Scientist: The target is UPF0342 protein GX348_00890, from Negativicutes.

Target sequence: MNIYDKAHELAKALKSSDEYRSFLVAKQAIDNDEQAKKMVKDFILKQMEIEYEIMSGKPEDKAKSEQIQQMYDLIAYNAKARDFLQAHMRFQRIMADVYKIIGESVAEGLDLFAKE

Starting antibody Fv, numbered sequentially along each chain: VH: EVQLVQSGAEVKKPGSSVKVSCKASGYTFGTVAISWVRQAPGQGLEWMGEIDLLFDATYYAQKFQGRVTITADESTSTAYMELSSLRSEDTAVYYCARDRPSDKYIFHYWGQGTLVTVSS VL: NFMLTQPHSVSESPGKTVTISCTRSSGSVAIEGVQWYQQRPGSAPTTVIYRNRTRPSGVPDRFSGSIDSSSNSASLTISGLKTEDEADYYCQSYDISTESTVFGGGTKLTVL

The predicted pose of the binder on its target:
Amino acid sequence: MNIYDKAHELAKALKSSDEYRSFLVAKQAIDNDEQAKKMVKDFILKQMEIEYEIMSGKPEDKAKSEQIQQMYDLIAYNAKARDFLQAHMRFQRIMADVYKIIGESVAEGLDLFAKE
Amino acid sequence: EVQLVQSGAEVKKPGSSVKVSCKASGYTFGTVAISWVRQAPGQGLEWMGEIDLLFDATYYAQKFQGRVTITADESTSTAYMELSSLRSEDTAVYYCARDRPSDKYIFHYWGQGTLVTVSS
Amino acid sequence: NFMLTQPHSVSESPGKTVTISCTRSSGSVAIEGVQWYQQRPGSAPTTVIYRNRTRPSGVPDRFSGSIDSSSNSASLTISGLKTEDEADYYCQSYDISTESTVFGGGTKLTVL
Repeated sequence: MNIYDKAHELAKALKSSDEYRSFLVAKQAIDNDEQAKKMVKDFILKQMEIEYEIMSGKPEDKAKSEQIQQMYDLIAYNAKARDFLQAHMRFQRIMADVYKIIGESVAEGLDLFAKE
Repeated sequence: EVQLVQSGAEVKKPGSSVKVSCKASGYTFGTVAISWVRQAPGQGLEWMGEIDLLFDATYYAQKFQGRVTITADESTSTAYMELSSLRSEDTAVYYCARDRPSDKYIFHYWGQGTLVTVSS
Repeated sequence: NFMLTQPHSVSESPGKTVTISCTRSSGSVAIEGVQWYQQRPGSAPTTVIYRNRTRPSGVPDRFSGSIDSSSNSASLTISGLKTEDEADYYCQSYDISTESTVFGGGTKLTVL
């Protein structure tokens, strides 16, 4: 059994997961609401920006942290945006956990991030 | 602005239960995990368990399994920790702590602590 | 499960540099990351370093974090030591296999 067979099995498990299926349902529900989509897109992009800066070694930016909290507050009052964001965050957490499991298994051999 | 405000100090008898509350500023409550950490006098920090509000799941340290119950009320943005069958060794300051959506399991915010004294 | 091992105490003079180590018994400090908390007497802990080396807003740049993959350890370094740095310091990391948090035993820093 080779690693590509196992990767396909993992992909099938991810695609059939409750988290992925819930994400697709929430995505369909938001598809025709341009305001809700913009709110969530803006939030996700800001979150990625903050994460990229942290990974590159920058100190925490309090102003951006306050901005993303304000964006989240607006999303919480929009049911479609809130539901989509929750489903997206749940699925992203599943993906992050999978990457950590894989990375931890080979960490000694791939210690490319050790110099922080 | 995020704040965690805990209930006041308690004096309890051995064998009883205590329930400590932790009210969070609620705008991200459903997307974070809230942990409970205790510290006996002169001792280190000890993680007791958490409630992951994004997945609506609880996890307990093995030492406290069966004695601790962690719950939350989303309508009031409040988490609770209940410890039963109290003993004198349970005398400690109990903290709630929480993460951020992008920084899971990193305790960026801490409550002020709640002293629980177990004495006869 | 894994353990985080810290020295029980360290001391150093004002103006000097101190390093507090935190050794992880299994897994990798590079992947799971290590957090550092400062606790002054009578106060709640506060975060001084997270994800091995990132400082929260308001933490002086004389606090820094690093890792050493060969020993699977993290270090908190405090340069230009001040008397207000006298506190207990805890490292912490997450155990994904048990979905639990692990704290080190703590290090008392004395500034003499």

Colleague: Every structure and binding effect here is computed rather than measured, based on a structure prediction model's assessment of the interface.

Scientist: What does heavy T28S, in CDR-H1, do?

Colleague: Predicted affinity is essentially unchanged. Serine rests against target Tyr72 as threonine does, so the methyl group seems dispensable. Heavy Leu54 gains contact with target Gln86, and light Ile31 with target Glu104, but the start remains the working design.

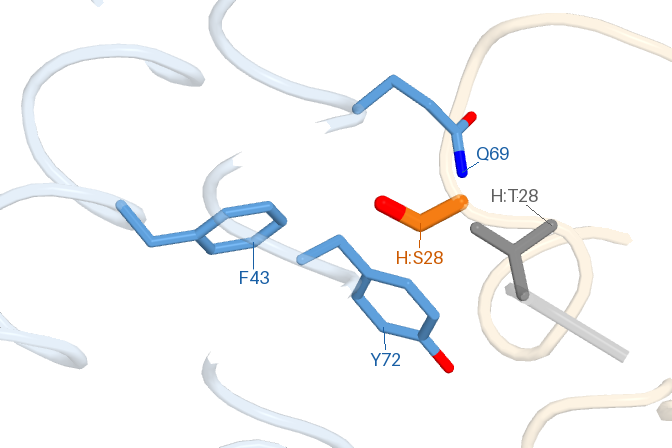
Heavy T28S near target Phe43, Gln69 and Tyr72, with the old side chain gray, the new one orange and target residues blue. Each close-up shows one of several predicted models, with close polar atoms joined by dashes; some don't hold up in repeat predictions, and the text doesn't count them.

Scientist: And light R51F, in CDR-L2?

Colleague: It comes out far behind in the prediction. The arginine forms a salt bridge with target Glu51 and lies against target Ile54. The variant cannot be placed reliably, but phenylalanine has no charge to pair with glutamate, which may explain the loss.

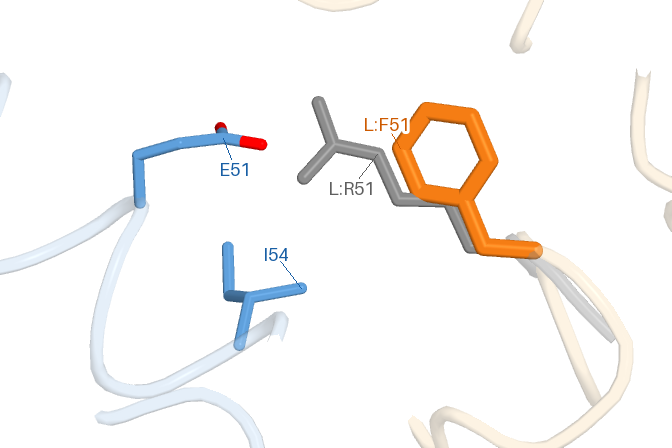
Light R51F overlaid on the earlier pose, with target Glu51 and Ile54.

Scientist: What about heavy L54D in CDR-H2 with heavy S102T in CDR-H3?

Colleague: Predicted affinity decreases sharply. Heavy Leu54 nestles against target Met89 and Arg90, its backbone hydrogen bonding to that arginine, while heavy Ser102 touches target Gln47. The new contacts are uncertain. Aspartate plausibly suits leucine's greasy seat poorly, but either replacement could be responsible.

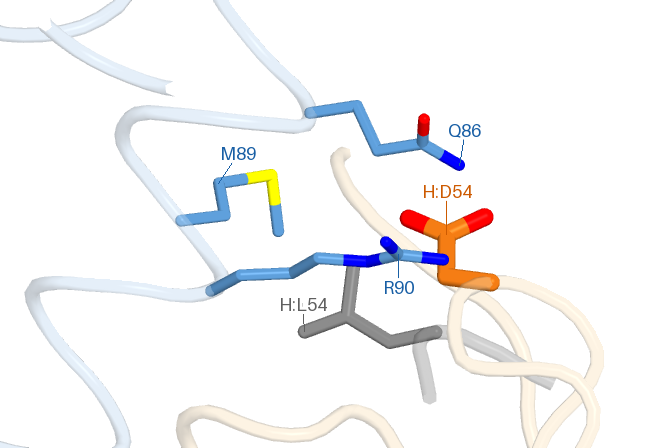
Heavy L54D overlaid on the earlier pose, with target Gln86, Met89 and Arg90.

Scientist: How does heavy S102G fare by itself?

Colleague: It comes out about level in the prediction, and the working design stays. Glycine gives up most of serine's contact with target Gln47, suggesting that this contact contributes little.

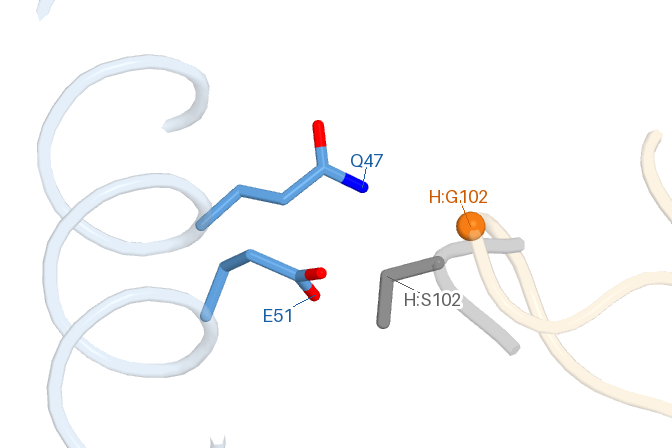
Heavy S102G with target Gln47 and Glu51.

Scientist: This round pairs heavy D103Y in CDR-H3 with light S57D in CDR-L2. What happens?

Colleague: Predicted affinity decreases. Heavy Asp103 sits near the similarly charged target Glu51, and light Ser57 grazes target Glu60 and Lys62. Tyrosine could relieve one repulsion while the new aspartate creates another, but there is no dependable pose, and their effects cannot be separated.

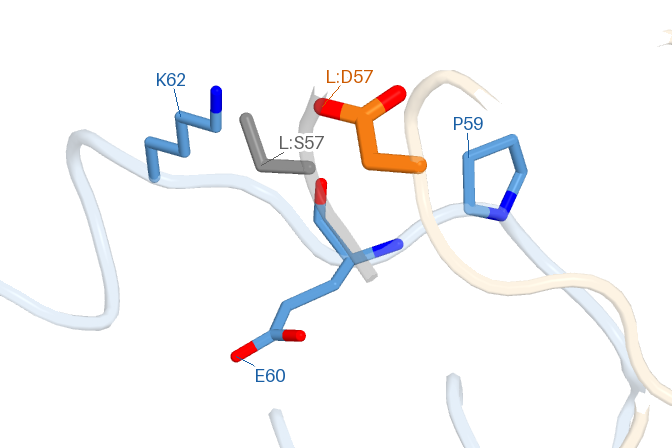
Light S57D with target Pro59, Glu60 and Lys62.

Scientist: What about heavy F55R, in CDR-H2?

Colleague: That comes out behind in the prediction. The phenylalanine lies against target Glu19, Arg90 and Arg93. Where the new arginine settles is unclear, though it would probably bring positive charge near two target arginines while sacrificing the ring's packing.

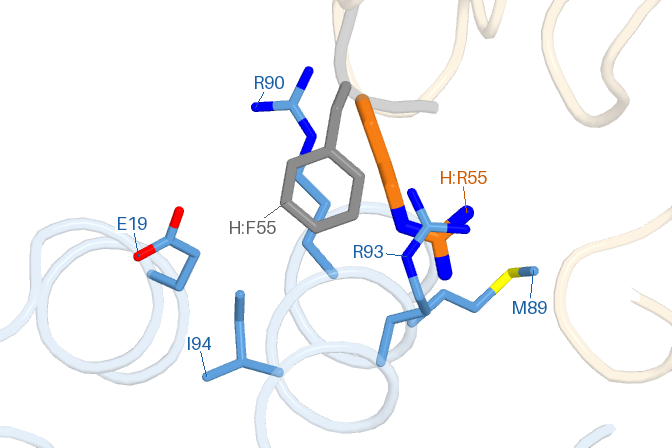
Heavy F55R overlaid on the earlier pose, with target Glu19, Arg90 and Arg93.

Scientist: And heavy L54I?

Colleague: Predicted affinity decreases greatly, with no trustworthy pose. Isoleucine is also hydrophobic but branches closer to the backbone, which might disturb leucine's fit against target Met89 and Arg90 or its backbone hydrogen bond. Shape seems to matter here.

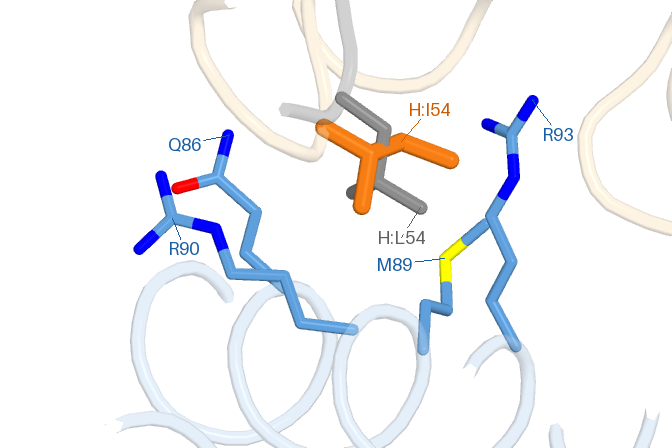
Heavy L54I with target Gln86, Met89, Arg90 and Arg93.

Scientist: How about heavy F55D with the framework replacement light Y50R?

Colleague: The pair comes out far behind in the prediction, its placement unresolved. It removes the heavy-chain ring from target Glu19, Arg90 and Arg93, along with a light-chain tyrosine that skims target Ile54 and Glu60. Lost ring packing would fit the F55R result, but neither replacement is isolated.

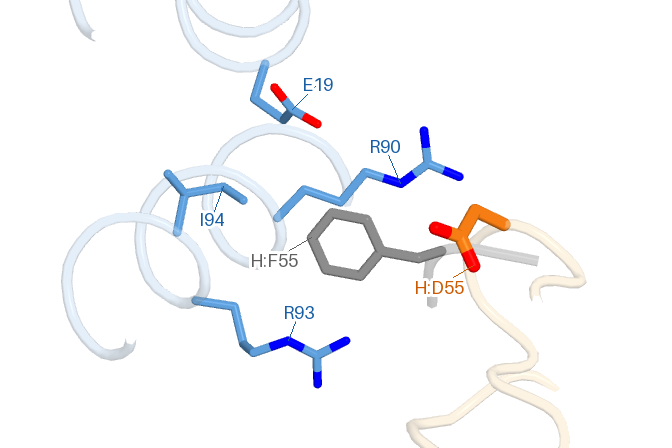
Heavy F55D overlaid on the earlier pose, with target Glu19, Arg90 and Arg93.

Scientist: What follows from heavy Y27R in CDR-H1 plus light R51A?

Colleague: A large decrease in predicted affinity. Heavy Tyr27 leans on target Gln69 and Asp73, and alanine cannot keep light Arg51's bridge to target Glu51. That echoes R51F, although the new geometry is uncertain and both replacements may contribute.

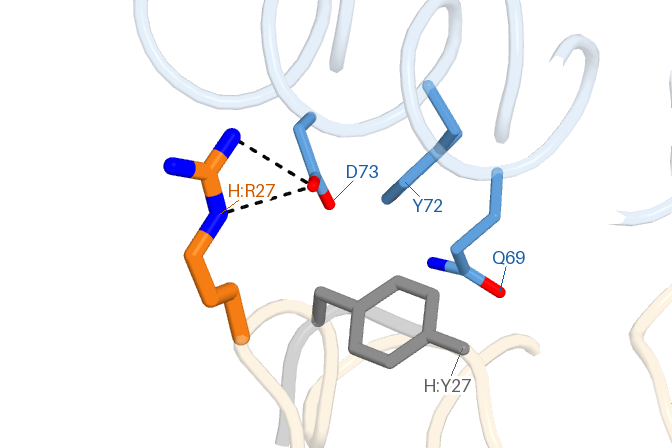
Heavy Y27R with target Gln69, Tyr72 and Asp73.

Scientist: And heavy T28S together with light T54V, in CDR-L2?

Colleague: They come out ahead in the prediction, and both enter the working design. Heavy Ser28 only brushes target Tyr72. Light Val54 keeps threonine's contact with target Ile54, offering that hydrophobic neighbour a methyl in place of a hydroxyl. The contacts gained with T28S alone return, and light Glu32 forms a salt bridge with target Lys100. Since T28S alone is neutral, valine probably makes the difference, at least in this combination.

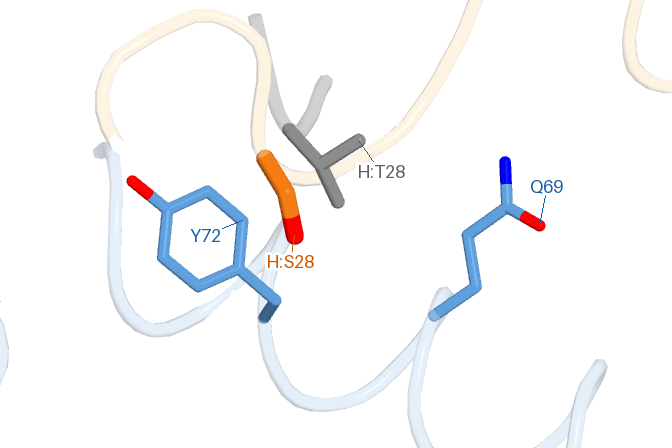
Heavy T28S with target Gln69 and Tyr72.

Scientist: What do heavy R100Q in CDR-H3 and light I96L in CDR-L3 do to that design?

Colleague: Predicted affinity decreases steeply. Heavy Arg100 forms a salt bridge with target Glu60, which neutral glutamine cannot reproduce, and light Ile96 sits against target Asp97. The variant has no reliable pose, and lost charge, altered shape or both could matter.

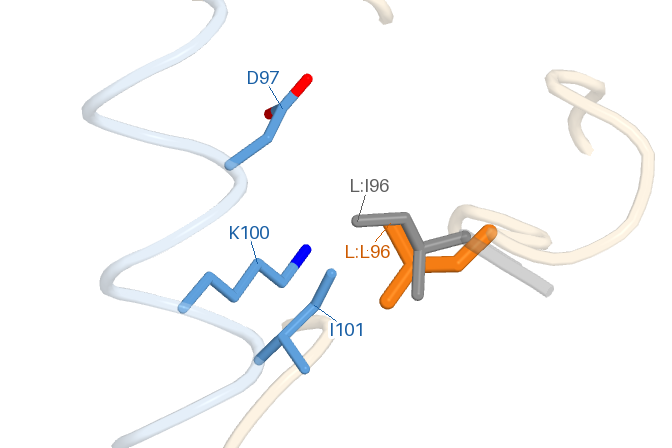
Light I96L with target Asp97, Lys100 and Ile101.

Scientist: How does the round with heavy K104P, in CDR-H3, go?

Colleague: Predicted affinity increases, and proline joins the working design. Lysine touches target Arg93, putting two positive charges close together. Proline keeps the contact without the charge, which likely relieves repulsion, and it may also stiffen the loop. Light Ser57 now rests against target Lys62.

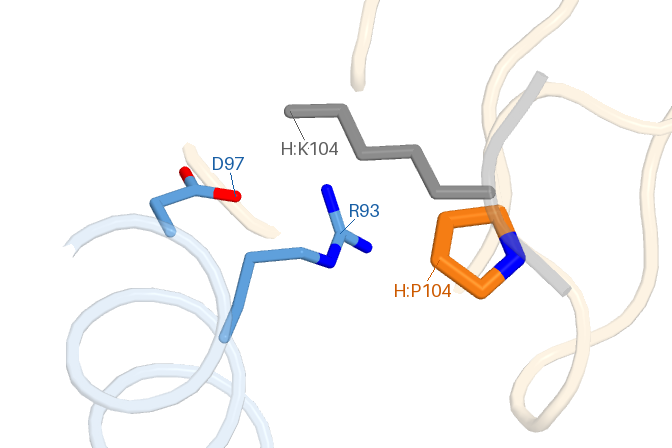
Heavy K104P with target Arg93 and Asp97.

Scientist: And light S57P?

Colleague: It comes out behind in the prediction. The pose shifts, and proline meets target Gly57 and Lys58 instead of Lys62. The heavy chain gains contacts, including a salt bridge from its Asp56 to target Arg90, but light Arg24 and Glu32 lose their bridges to target Glu104 and Lys100, respectively. Those losses may outweigh the gains.

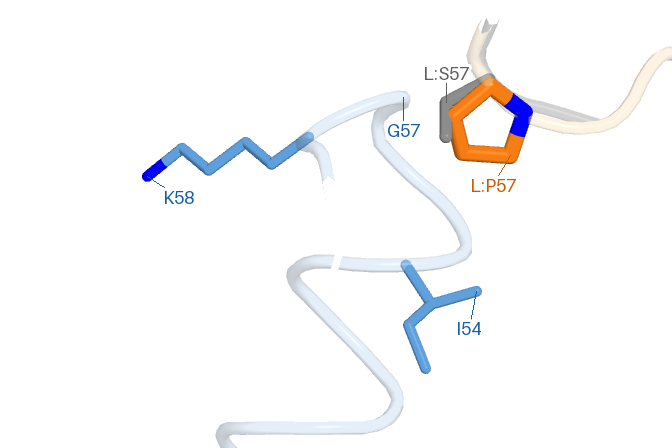
Light S57P, with the old binder overlaid on the new pose, near target Ile54, Gly57 and Lys58.

Scientist: What does heavy F55Q give?

Colleague: A decrease in predicted affinity. Phenylalanine in the working design contacts target Glu19, Arg90, Arg93 and Ile94, whereas glutamine scarcely reaches the two arginines. With a neutral replacement also falling short, the ring's broad surface seems to be what counts.

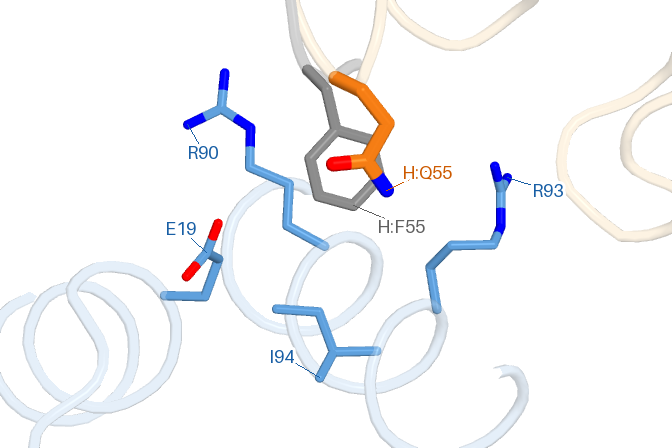
Heavy F55Q with target Glu19, Arg90, Arg93 and Ile94.

Scientist: What about light S28G in CDR-L1 with light S57G?

Colleague: Together they come out behind in the prediction. Light Gly28 makes a backbone hydrogen bond to target Glu104, which serine hardly touches. Light Gly57 loses serine's contact with target Lys62 and only grazes target Glu60. That loss or added loop flexibility could be the cost, but the contacts don't settle it.

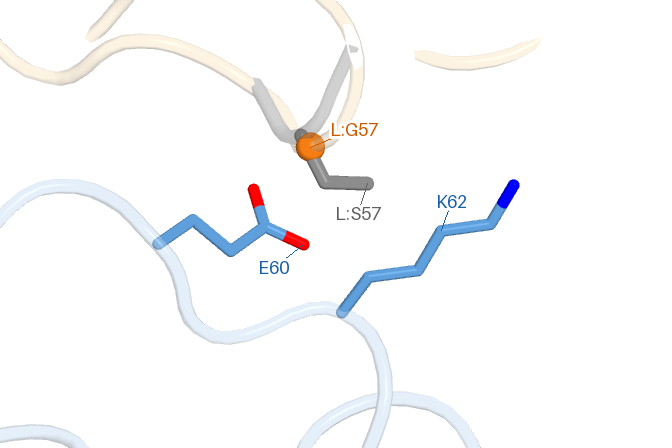
Light S57G with target Glu60 and Lys62.

Scientist: And heavy T31F, in CDR-H1?

Colleague: Predicted affinity increases, and the replacement is kept. Phenylalanine retains threonine's contacts with target Tyr72, Gln86 and Met89 and also reaches target Leu85, probably covering this largely hydrophobic patch better. Heavy Gly30 gains a backbone hydrogen bond to target Gln86 and heavy Pro101 meets target Tyr72, while light Ile67 leaves target Glu116.

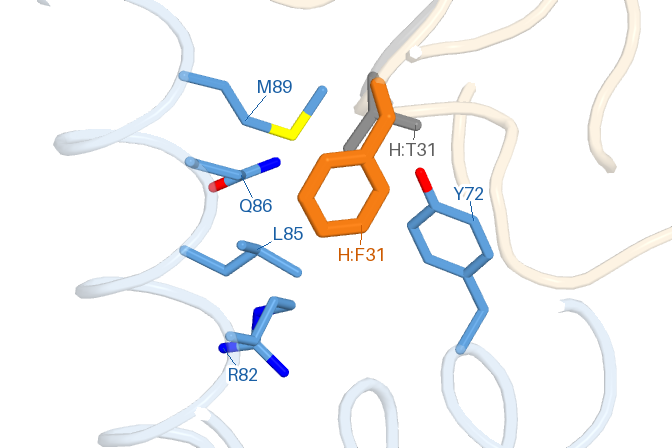
Heavy T31F with target Tyr72, Leu85, Gln86 and Met89.

Scientist: Which design leads overall?

Colleague: The one carrying heavy T28S, T31F and K104P with light T54V. It comes out far ahead of the start in the prediction, with moderate confidence in its modelled interface.

Its sequence: VH: EVQLVQSGAEVKKPGSSVKVSCKASGYSFGFVAISWVRQAPGQGLEWMGEIDLLFDATYYAQKFQGRVTITADESTSTAYMELSSLRSEDTAVYYCARDRPSDPYIFHYWGQGTLVTVSS VL: NFMLTQPHSVSESPGKTVTISCTRSSGSVAIEGVQWYQQRPGSAPTTVIYRNRVRPSGVPDRFSGSIDSSSNSASLTISGLKTEDEADYYCQSYDISTESTVFGGGTKLTVL

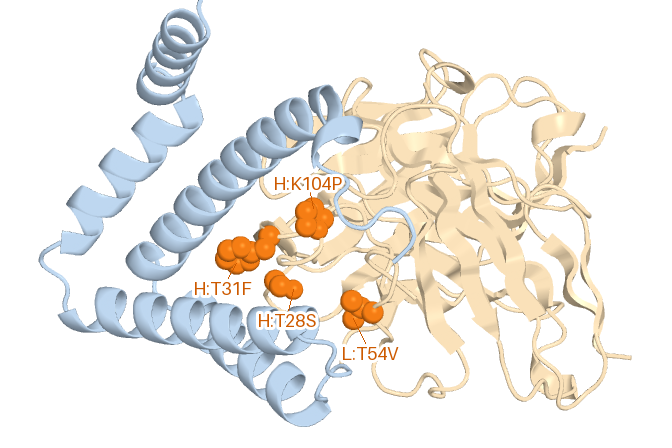
The whole final complex, with the target pale blue, the binder pale orange and side chains that differ from the start as orange spheres.

Scientist: So what does this target want from a binder?

Colleague: The predictions favor close packing on the target's helical surface around Tyr72, Met89, Arg90 and Arg93: aromatic rings at heavy 31 and 55, leucine specifically at heavy 54, and uncharged proline over lysine at heavy 104. Hydrophobic valine at light 54 appears to suit target Ile54. They also favor complementary charges, most clearly light Arg51 with target Glu51, and more tentatively heavy Arg100 with target Glu60 and light Glu32 with target Lys100.

Heavy 28 and 102 tolerate smaller side chains. The things to avoid are reshaping heavy Leu54, trading the heavy Phe55 ring for a polar or charged group, removing light Arg51's charge, and putting proline at light 57, where no variant tried improves on serine.